# Mutations in a minibinder against a plant acyltransferase

The target is a phospholipid/glycerol acyltransferase domain-containing protein from flowering plants (Mesangiospermae). Its binding site is a largely hydrophobic surface of helices and loops, with a basic patch.

Target sequence: MVGWRRVVIVQSGRFLSRAIFFTFGFYWISQTVREESDGKKSESPGAIISNHVSYLDILYHMSSSFPSFVAKRSVARLPLVGLISKCLGCVYVQRESKSSDAKGVSGVVTERVLEAHQNRLAPMMMLFPEGTTTNGDYLLPFKTGAFLSKVPVLPVILRYPYQRFSPAWDTISGVRHVILLLCQFVNHIEVTRLPVYYPSEQEKEDPKLYASNVRKLMACEGNLVLSDIGLAEKRVYHAALNGNNSSPRVLHQKDD

Starting minibinder, 64 residues: MLIPKLRYYLFRFLMTIMKYFYDDDDDDDNPYAEFFKDLFGIESLEDFELIELSYYIFYKANFA

In silico complex, binder last:
Amino acid sequence: MVGWRRVVIVQSGRFLSRAIFFTFGFYWISQTVREESDGKKSESPGAIISNHVSYLDILYHMSSSFPSFVAKRSVARLPLVGLISKCLGCVYVQRESKSSDAKGVSGVVTERVLEAHQNRLAPMMMLFPEGTTTNGDYLLPFKTGAFLSKVPVLPVILRYPYQRFSPAWDTISGVRHVILLLCQFVNHIEVTRLPVYYPSEQEKEDPKLYASNVRKLMACEGNLVLSDIGLAEKRVYHAALNGNNSSPRVLHQKDD
Amino acid sequence: MLIPKLRYYLFRFLMTIMKYFYDDDDDDDNPYAEFFKDLFGIESLEDFELIELSYYIFYKANFA
Repeated sequence: MVGWRRVVIVQSGRFLSRAIFFTFGFYWISQTVREESDGKKSESPGAIISNHVSYLDILYHMSSSFPSFVAKRSVARLPLVGLISKCLGCVYVQRESKSSDAKGVSGVVTERVLEAHQNRLAPMMMLFPEGTTTNGDYLLPFKTGAFLSKVPVLPVILRYPYQRFSPAWDTISGVRHVILLLCQFVNHIEVTRLPVYYPSEQEKEDPKLYASNVRKLMACEGNLVLSDIGLAEKRVYHAALNGNNSSPRVLHQKDD
Repeated sequence: MLIPKLRYYLFRFLMTIMKYFYDDDDDDDNPYAEFFKDLFGIESLEDFELIELSYYIFYKANFA
């Protein structure tokens, strides 16, 4: 598309995202950029690999590198948001049951990540391979879908230090989370941007190994605890915490 | 203080815009309803109003 129109849309989107982030009480962003090893190639990463703590993660990334993301097709129909998402080159998925398509969401994401890698003007794909949010202290096992493309990735670690109320969106309703976050005088985010991760030949042949090694690196550099709890177990935990009929003997500890 | 005041009035401006898009009169589907639900967990206009009232009370109690 026209270069100046795209620049205006991208910068406006970044500014709007930063403004929303500011209203949540994030007045500044503490960013650490770990230096790149020498001997680097100019091979562009295709994807940003981020841990996932909160909906705030999306706002941060959009205020910074303004990446592409995976969105429902209905987002493309939104008047303002649809234009922005098309400008970003977002991947639209259909969760509808129109079943004549053999290619899954993973395949579409893989093709888009390859496109971002090959075209330096294309925005990277933002991916959260944990598949869900955490409390910010743990790093869940990574799904392999983000690593099937065999191209380099850019790991980014988000932390939200707090004293009273955690910005992590792990256990309560979104409305309640927004209210509690707004009712804090200031909120903090720490961003650690790691060097581009270039997969070995072995990692290219084994997406599980690639995902595992990136996860271990991110946990080490971000001081996160590796957790084996998966998405299914987390859903059971959330249902119990929210008062679903999982067990009448579930004593909610007042230690929280 | 200037920062809490700027934050509050920017919040008011953004909330006005978000509520305008959310309260679209298209009866068949409202893609903004799904969008705000997916992004913030907001399921009704009453949720927007609850957020506004809660922050207004907090602001007035601490910075008025």

Binder helix 1 lies against target A19 to Y27, helix 2 meets the region around target K72, R77 and L78, and helix 3 follows target V175 to F185. All structures and outcomes here come from computation, with no affinity measured. Each candidate is made from, and compared with, the current lead, initially the starting design. Mutations always refer to the binder.

## F11Q + E34Q + N62Q

F11 rests against target T23 and L182, E34 forms a salt bridge with target K72 and a hydrogen bond with target S74, and N62 touches target F185. Predicted affinity decreases sharply. The candidate has no reliable placement on the target. Losing an aromatic contact and a charge pair could both contribute.

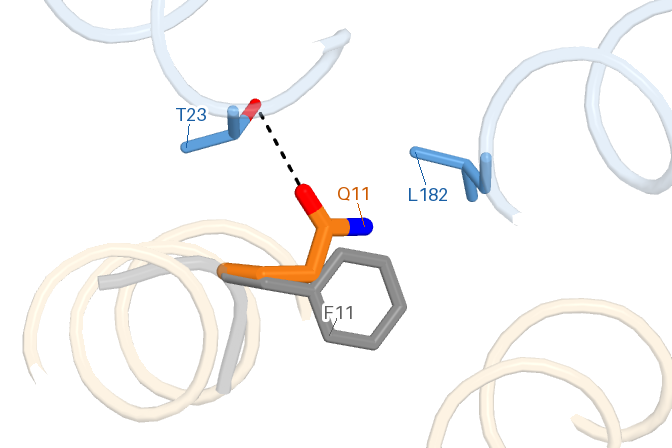
F11Q is shown with the old side chain in gray, the new one in orange, and target T23 and L182 in blue. Throughout, dashed lines are the polar contacts of just the one model drawn; the description keeps to bonds found in a majority of the models.

## L10T + E34R + L39F

L10 contacts target A19 and T23, E34 pairs with target K72 and S74, and L39 grazes target Y55 and W169. The combination is expected to hurt. T10 keeps only target T23, R34 has no stable partner, and F39 just brushes target W169. Binder R7 also loses its hydrogen bond to the target F24 backbone. Placing a positive charge beside a lysine is a plausible cost, though it is not tested alone.

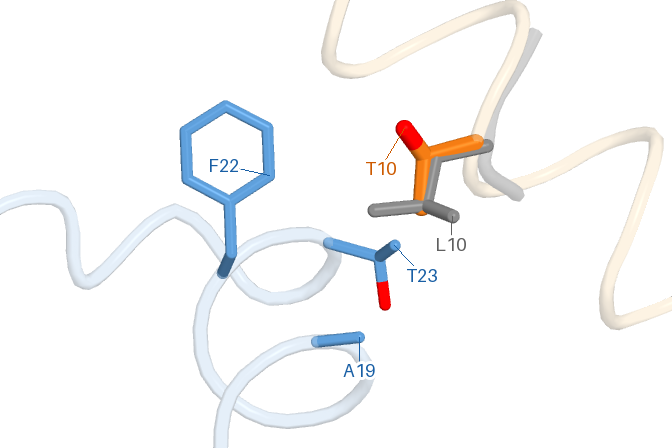
L10T is shown beside target A19, F22 and T23.

## L6Q + F58L + F63L

L6 lies against target F22, while F58 and F63 meet target F185, with F58 also touching target C183. A large decrease in predicted affinity follows. No dependable pose emerges, perhaps because hydrophobic packing is reduced on helices 1 and 3 at once.

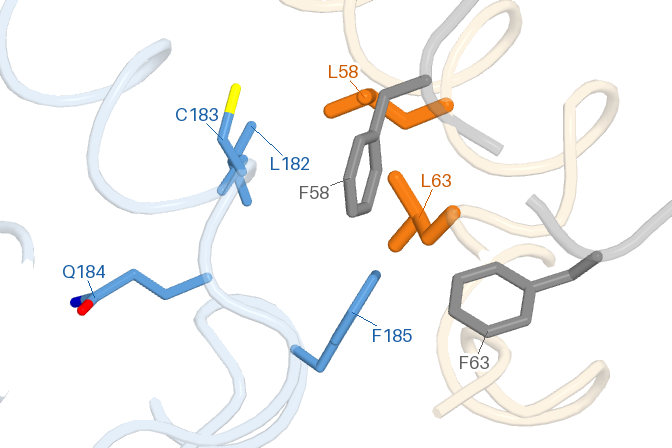
F58L and F63L appear with target L182, C183, Q184 and F185.

## P31A + D47E + L50K

P31, D47 and L50 touch target L78, V175 and I179, respectively. These mutations are expected to hurt considerably. A31 only skims target S74 and L78, while E47 and K50 retain their partners. Binder R7 loses contact with target G25 and hydrogen bonds to the backbone of target F24 and Q184. Looser packing at position 31 and a charge against an isoleucine may both matter.

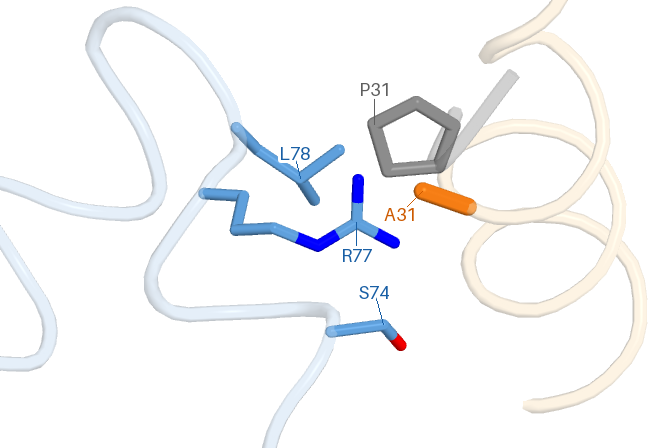
P31A is shown near target S74, R77 and L78.

## L14F + Y32F + F35L

L14 contacts target I20. Y32 and F35 both meet target L78 and V81, and Y32 also reaches target P79. Predicted affinity is essentially unchanged, and the starting design remains the current lead. F14 spreads across target L16, A19 and I20, but F32 loses target V81, L35 makes only glancing contact, and binder R7 loses its hydrogen bond to target Y27. Gains and losses may cancel.

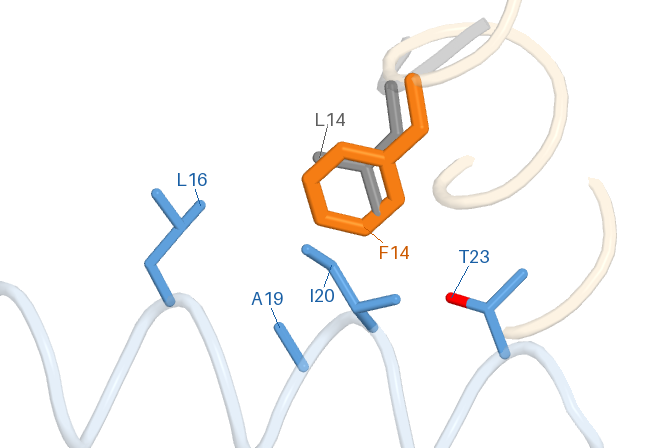
L14F is drawn with target L16, A19, I20 and T23.

## R7F + L10F + Y32L

R7 hydrogen-bonds to target Y27 and to the backbone of target T23, F24, L182 and Q184. L10 touches target A19 and T23, and Y32 covers target L78, P79 and V81. Predicted affinity decreases greatly, and the binding geometry becomes uncertain. Phenylalanine cannot supply arginine's side-chain hydrogen bonds, making R7F a likely contributor.

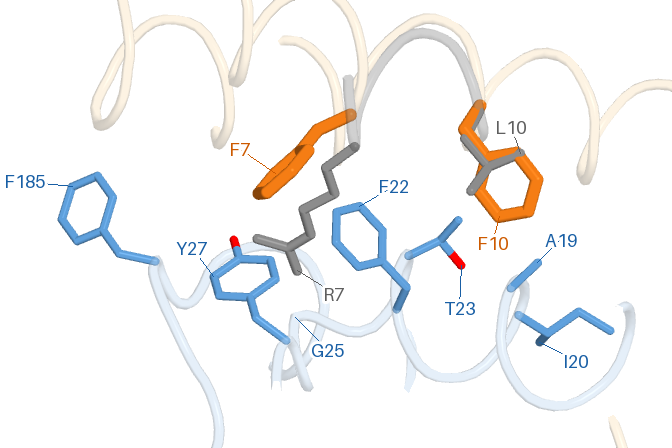
R7F and L10F, with the variant overlaid on the earlier design's pose, appear near target A19, F22, T23 and Y27.

## R7A + P31F + F58V

R7 links the target segments around T23 and L182, P31 rests on target L78, and F58 contacts target C183 and F185. This set is expected to hurt severely. The binder cannot be placed with confidence. Shortening residues 7 and 58 probably removes hydrogen bonds and packing, while the effect of P31F cannot be separated.

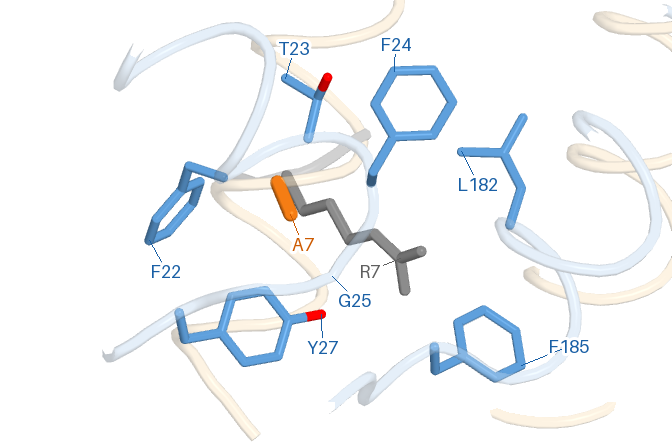
R7A is shown among target T23, F24, Y27, L182 and F185.

## I3Y + F11Q + P31V

I3 touches target Y27, F11 meets target T23 and L182, and P31 contacts target L78. The result is a steep decrease in predicted affinity, without a trustworthy pose. Both candidates containing F11Q behave this way, suggesting that a polar amide suits this spot poorly, although each carries other mutations.

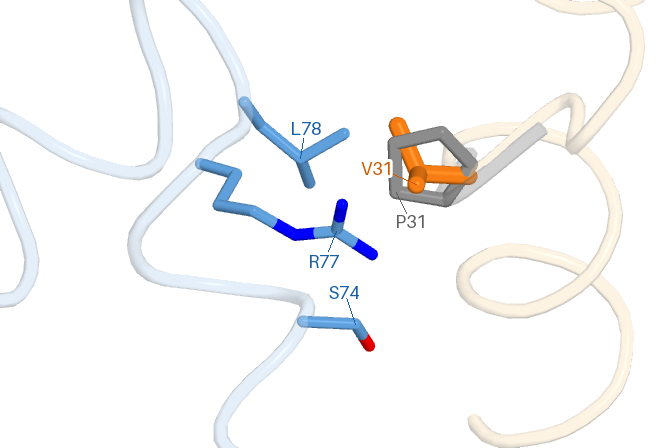
P31V appears beside target S74, R77 and L78.

## L10F + L39F + F58K

L10 meets target A19 and T23, L39 lightly touches target Y55 and W169, and F58 covers target C183 and F185. Predicted affinity decreases. F10 retains target A19 and F39 reaches target I58, but K58 keeps only target C183. Giving up aromatic packing against target F185 may outweigh the added contact.

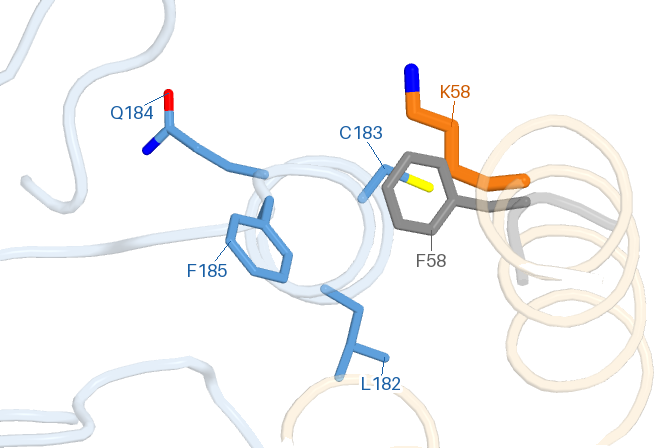
F58K is drawn with target L182, C183, Q184 and F185.

## L50Q

L50, on helix 3, sits against target I179. This single mutation is expected to hurt. Q50 still touches that isoleucine, but an amide is probably a poorer partner for it than leucine. Farther away, binder R7 loses contacts with target F22, F24 and G25, for no evident reason.

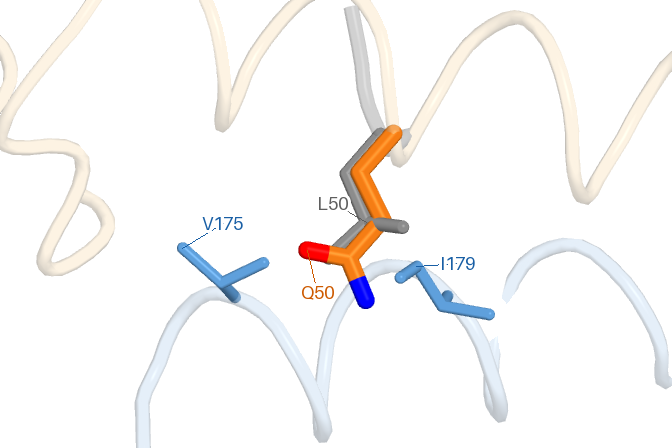
L50Q is shown with target V175 and I179.

## Y9E + L14F + Y32M

Y9 has no persistent target contact, L14 touches target I20, and Y32 meets target L78, P79 and V81. Predicted affinity increases, and this candidate becomes the current lead, carrying all three mutations forward.

F14 spans target L16, A19 and I20, M32 holds target L78 and P79, and E9 remains without a steady partner. Binder F21 gains target P79, binder P31 gains target S74, and binder L10 shifts from target A19 and T23 to target F22. Broader hydrophobic coverage by F14, this time with binder F35 intact, is a plausible explanation, but no mutation is isolated.

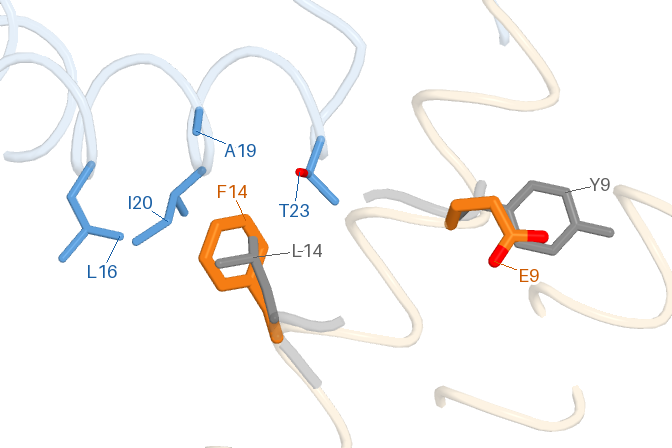
L14F and Y9E are shown with target L16, A19, I20 and T23.

## D25Y

D25 lies in the binder's acidic loop and makes no lasting contact with the target. The mutation is expected to help and joins the current lead. Y25 hydrogen-bonds to the backbone of target R77 and leans on target P79, which binder M32 releases. Binder L39 also settles against target Y55. Tyrosine probably suits this position because it offers both a ring to pack against proline and a hydroxyl for hydrogen bonding.

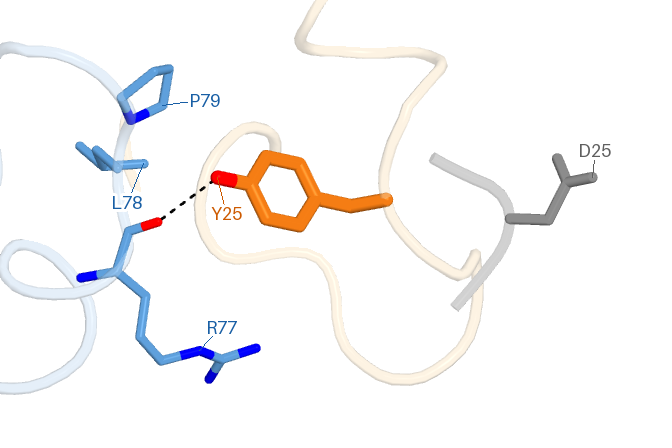
D25Y, with the old binder overlaid on the new pose, appears beside target R77, L78 and P79.

## L39M

In the current lead, L39 rests on target Y55. The mutation makes little difference to predicted affinity and is not kept. M39 reaches both target Y55 and I58, but binder E34 and F40 lose packing against target K72 and F24, respectively. The exchange appears roughly even.

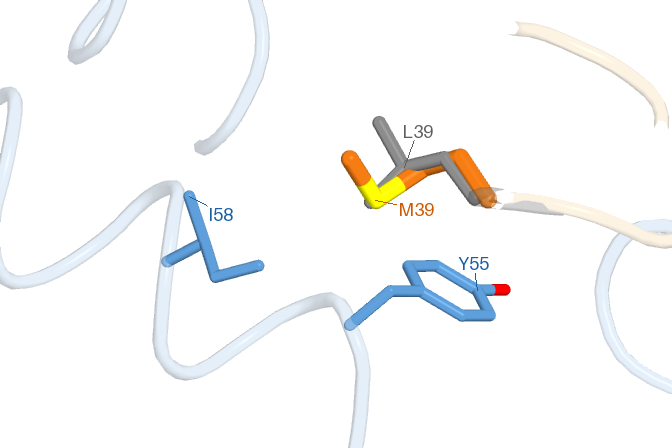
L39M is shown with target Y55 and I58.

## M1G + F21L + L39M

M1 has no regular target partner, F21 contacts target P79, and L39 contacts target Y55. Together, the mutations decrease predicted affinity. G1 remains unengaged, L21 scarcely reaches target P79, and M39 moves to target I58. Binder R7 loses target G25 and its hydrogen bond to the target Q184 backbone. Since L39M alone is neutral, loss of the F21 ring is a reasonable suspect.

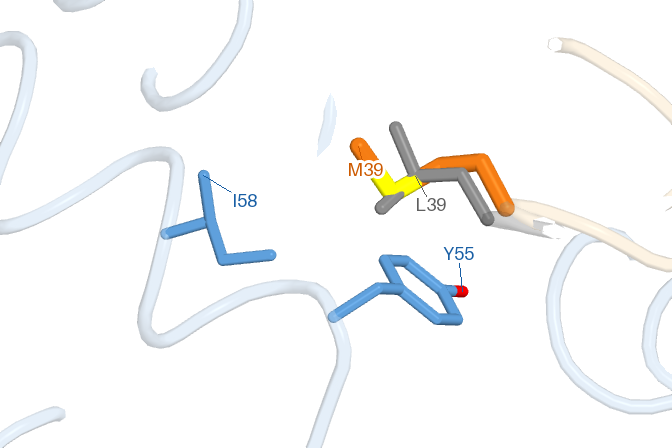
This candidate's L39M is drawn beside target Y55 and I58.

## F21L + L39M + S54V

F21, L39 and S54 touch target P79, Y55 and I179, respectively. The combination is expected to hurt. All three positions keep their partners, and M39 adds target I58. Binder F40 loses target F24 but gains a backbone hydrogen bond with target V175. These contacts do not clearly explain the outcome, although F21L is again present.

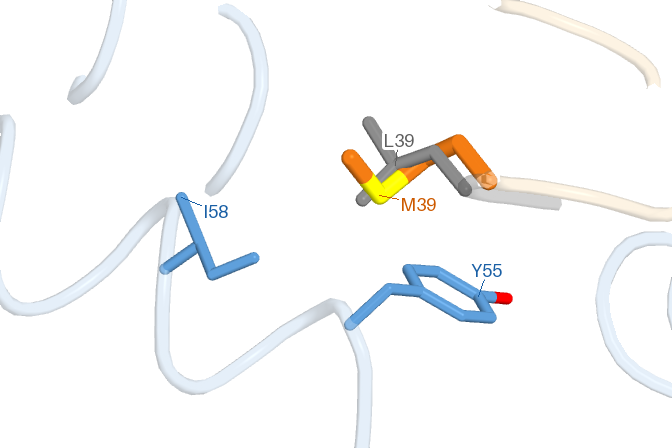
L39M appears next to target Y55 and I58.

## R7I

In the current lead, R7 hydrogen-bonds to target Y27 and to the backbone of target T23, F24, L182, Q184 and F185. With isoleucine in its place, predicted affinity decreases. I7 fits against target F22, Y27 and F185 but makes none of those bonds, and binder I3 and L6 lose their contacts. Hydrophobic packing apparently cannot replace the arginine's polar network.

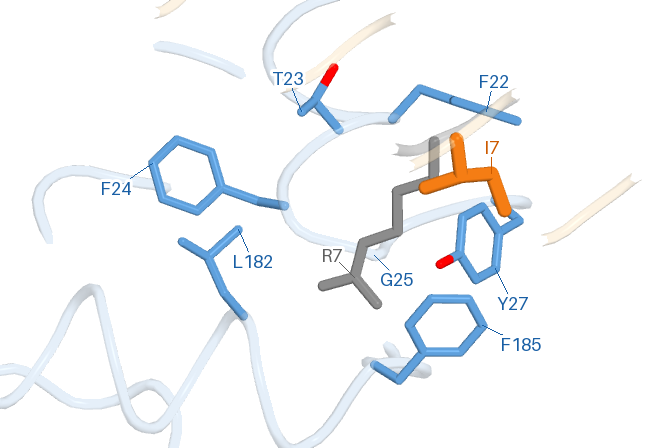
R7I is drawn among target F22, T23, F24, Y27, L182 and F185.

## The final design and what the predictions favor

The best design overall is Y9E + L14F + D25Y + Y32M. Its predicted affinity is far higher than that of the starting design, and its interface is modelled with confidence.

Final sequence: MLIPKLRYELFRFFMTIMKYFYDDYDDDDNPMAEFFKDLFGIESLEDFELIELSYYIFYKANFA

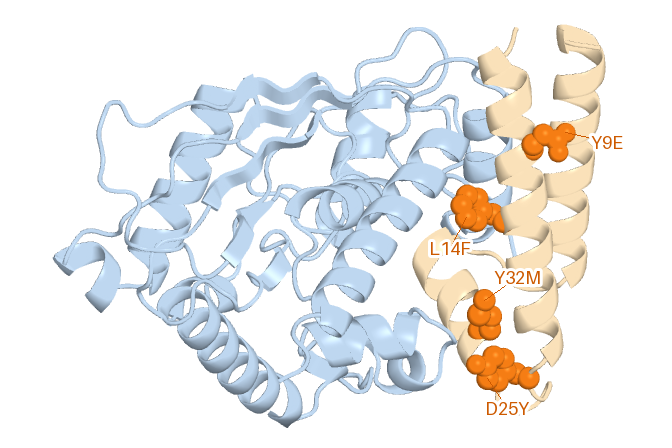
The final complex shows the target in pale blue and the binder in pale orange, with side chains that differ from the start as orange spheres.

The predictions favor a hydrogen-bonding anchor surrounded by hydrophobic packing. Single mutations give the clearest support to three binder residues: arginine at 7 to bridge two target backbone segments, tyrosine at 25 to engage target R77 and P79, and nonpolar leucine at 50 against target I179. Position 39 tolerates leucine or methionine.

Combined mutations suggest, less directly, a preference for aromatic rings at binder positions 11, 14, 21 and 58, facing target L182, I20, P79 and F185, respectively. The final design also keeps binder P31 against target L78, and the acidic binder residues D29, E34 and D38 opposite target R77 and K72.

The predictions disfavor replacing the arginine anchor, putting polar or charged side chains in place of hydrophobic contacts and, more tentatively, shrinking interface aromatics or placing a positive charge beside target K72.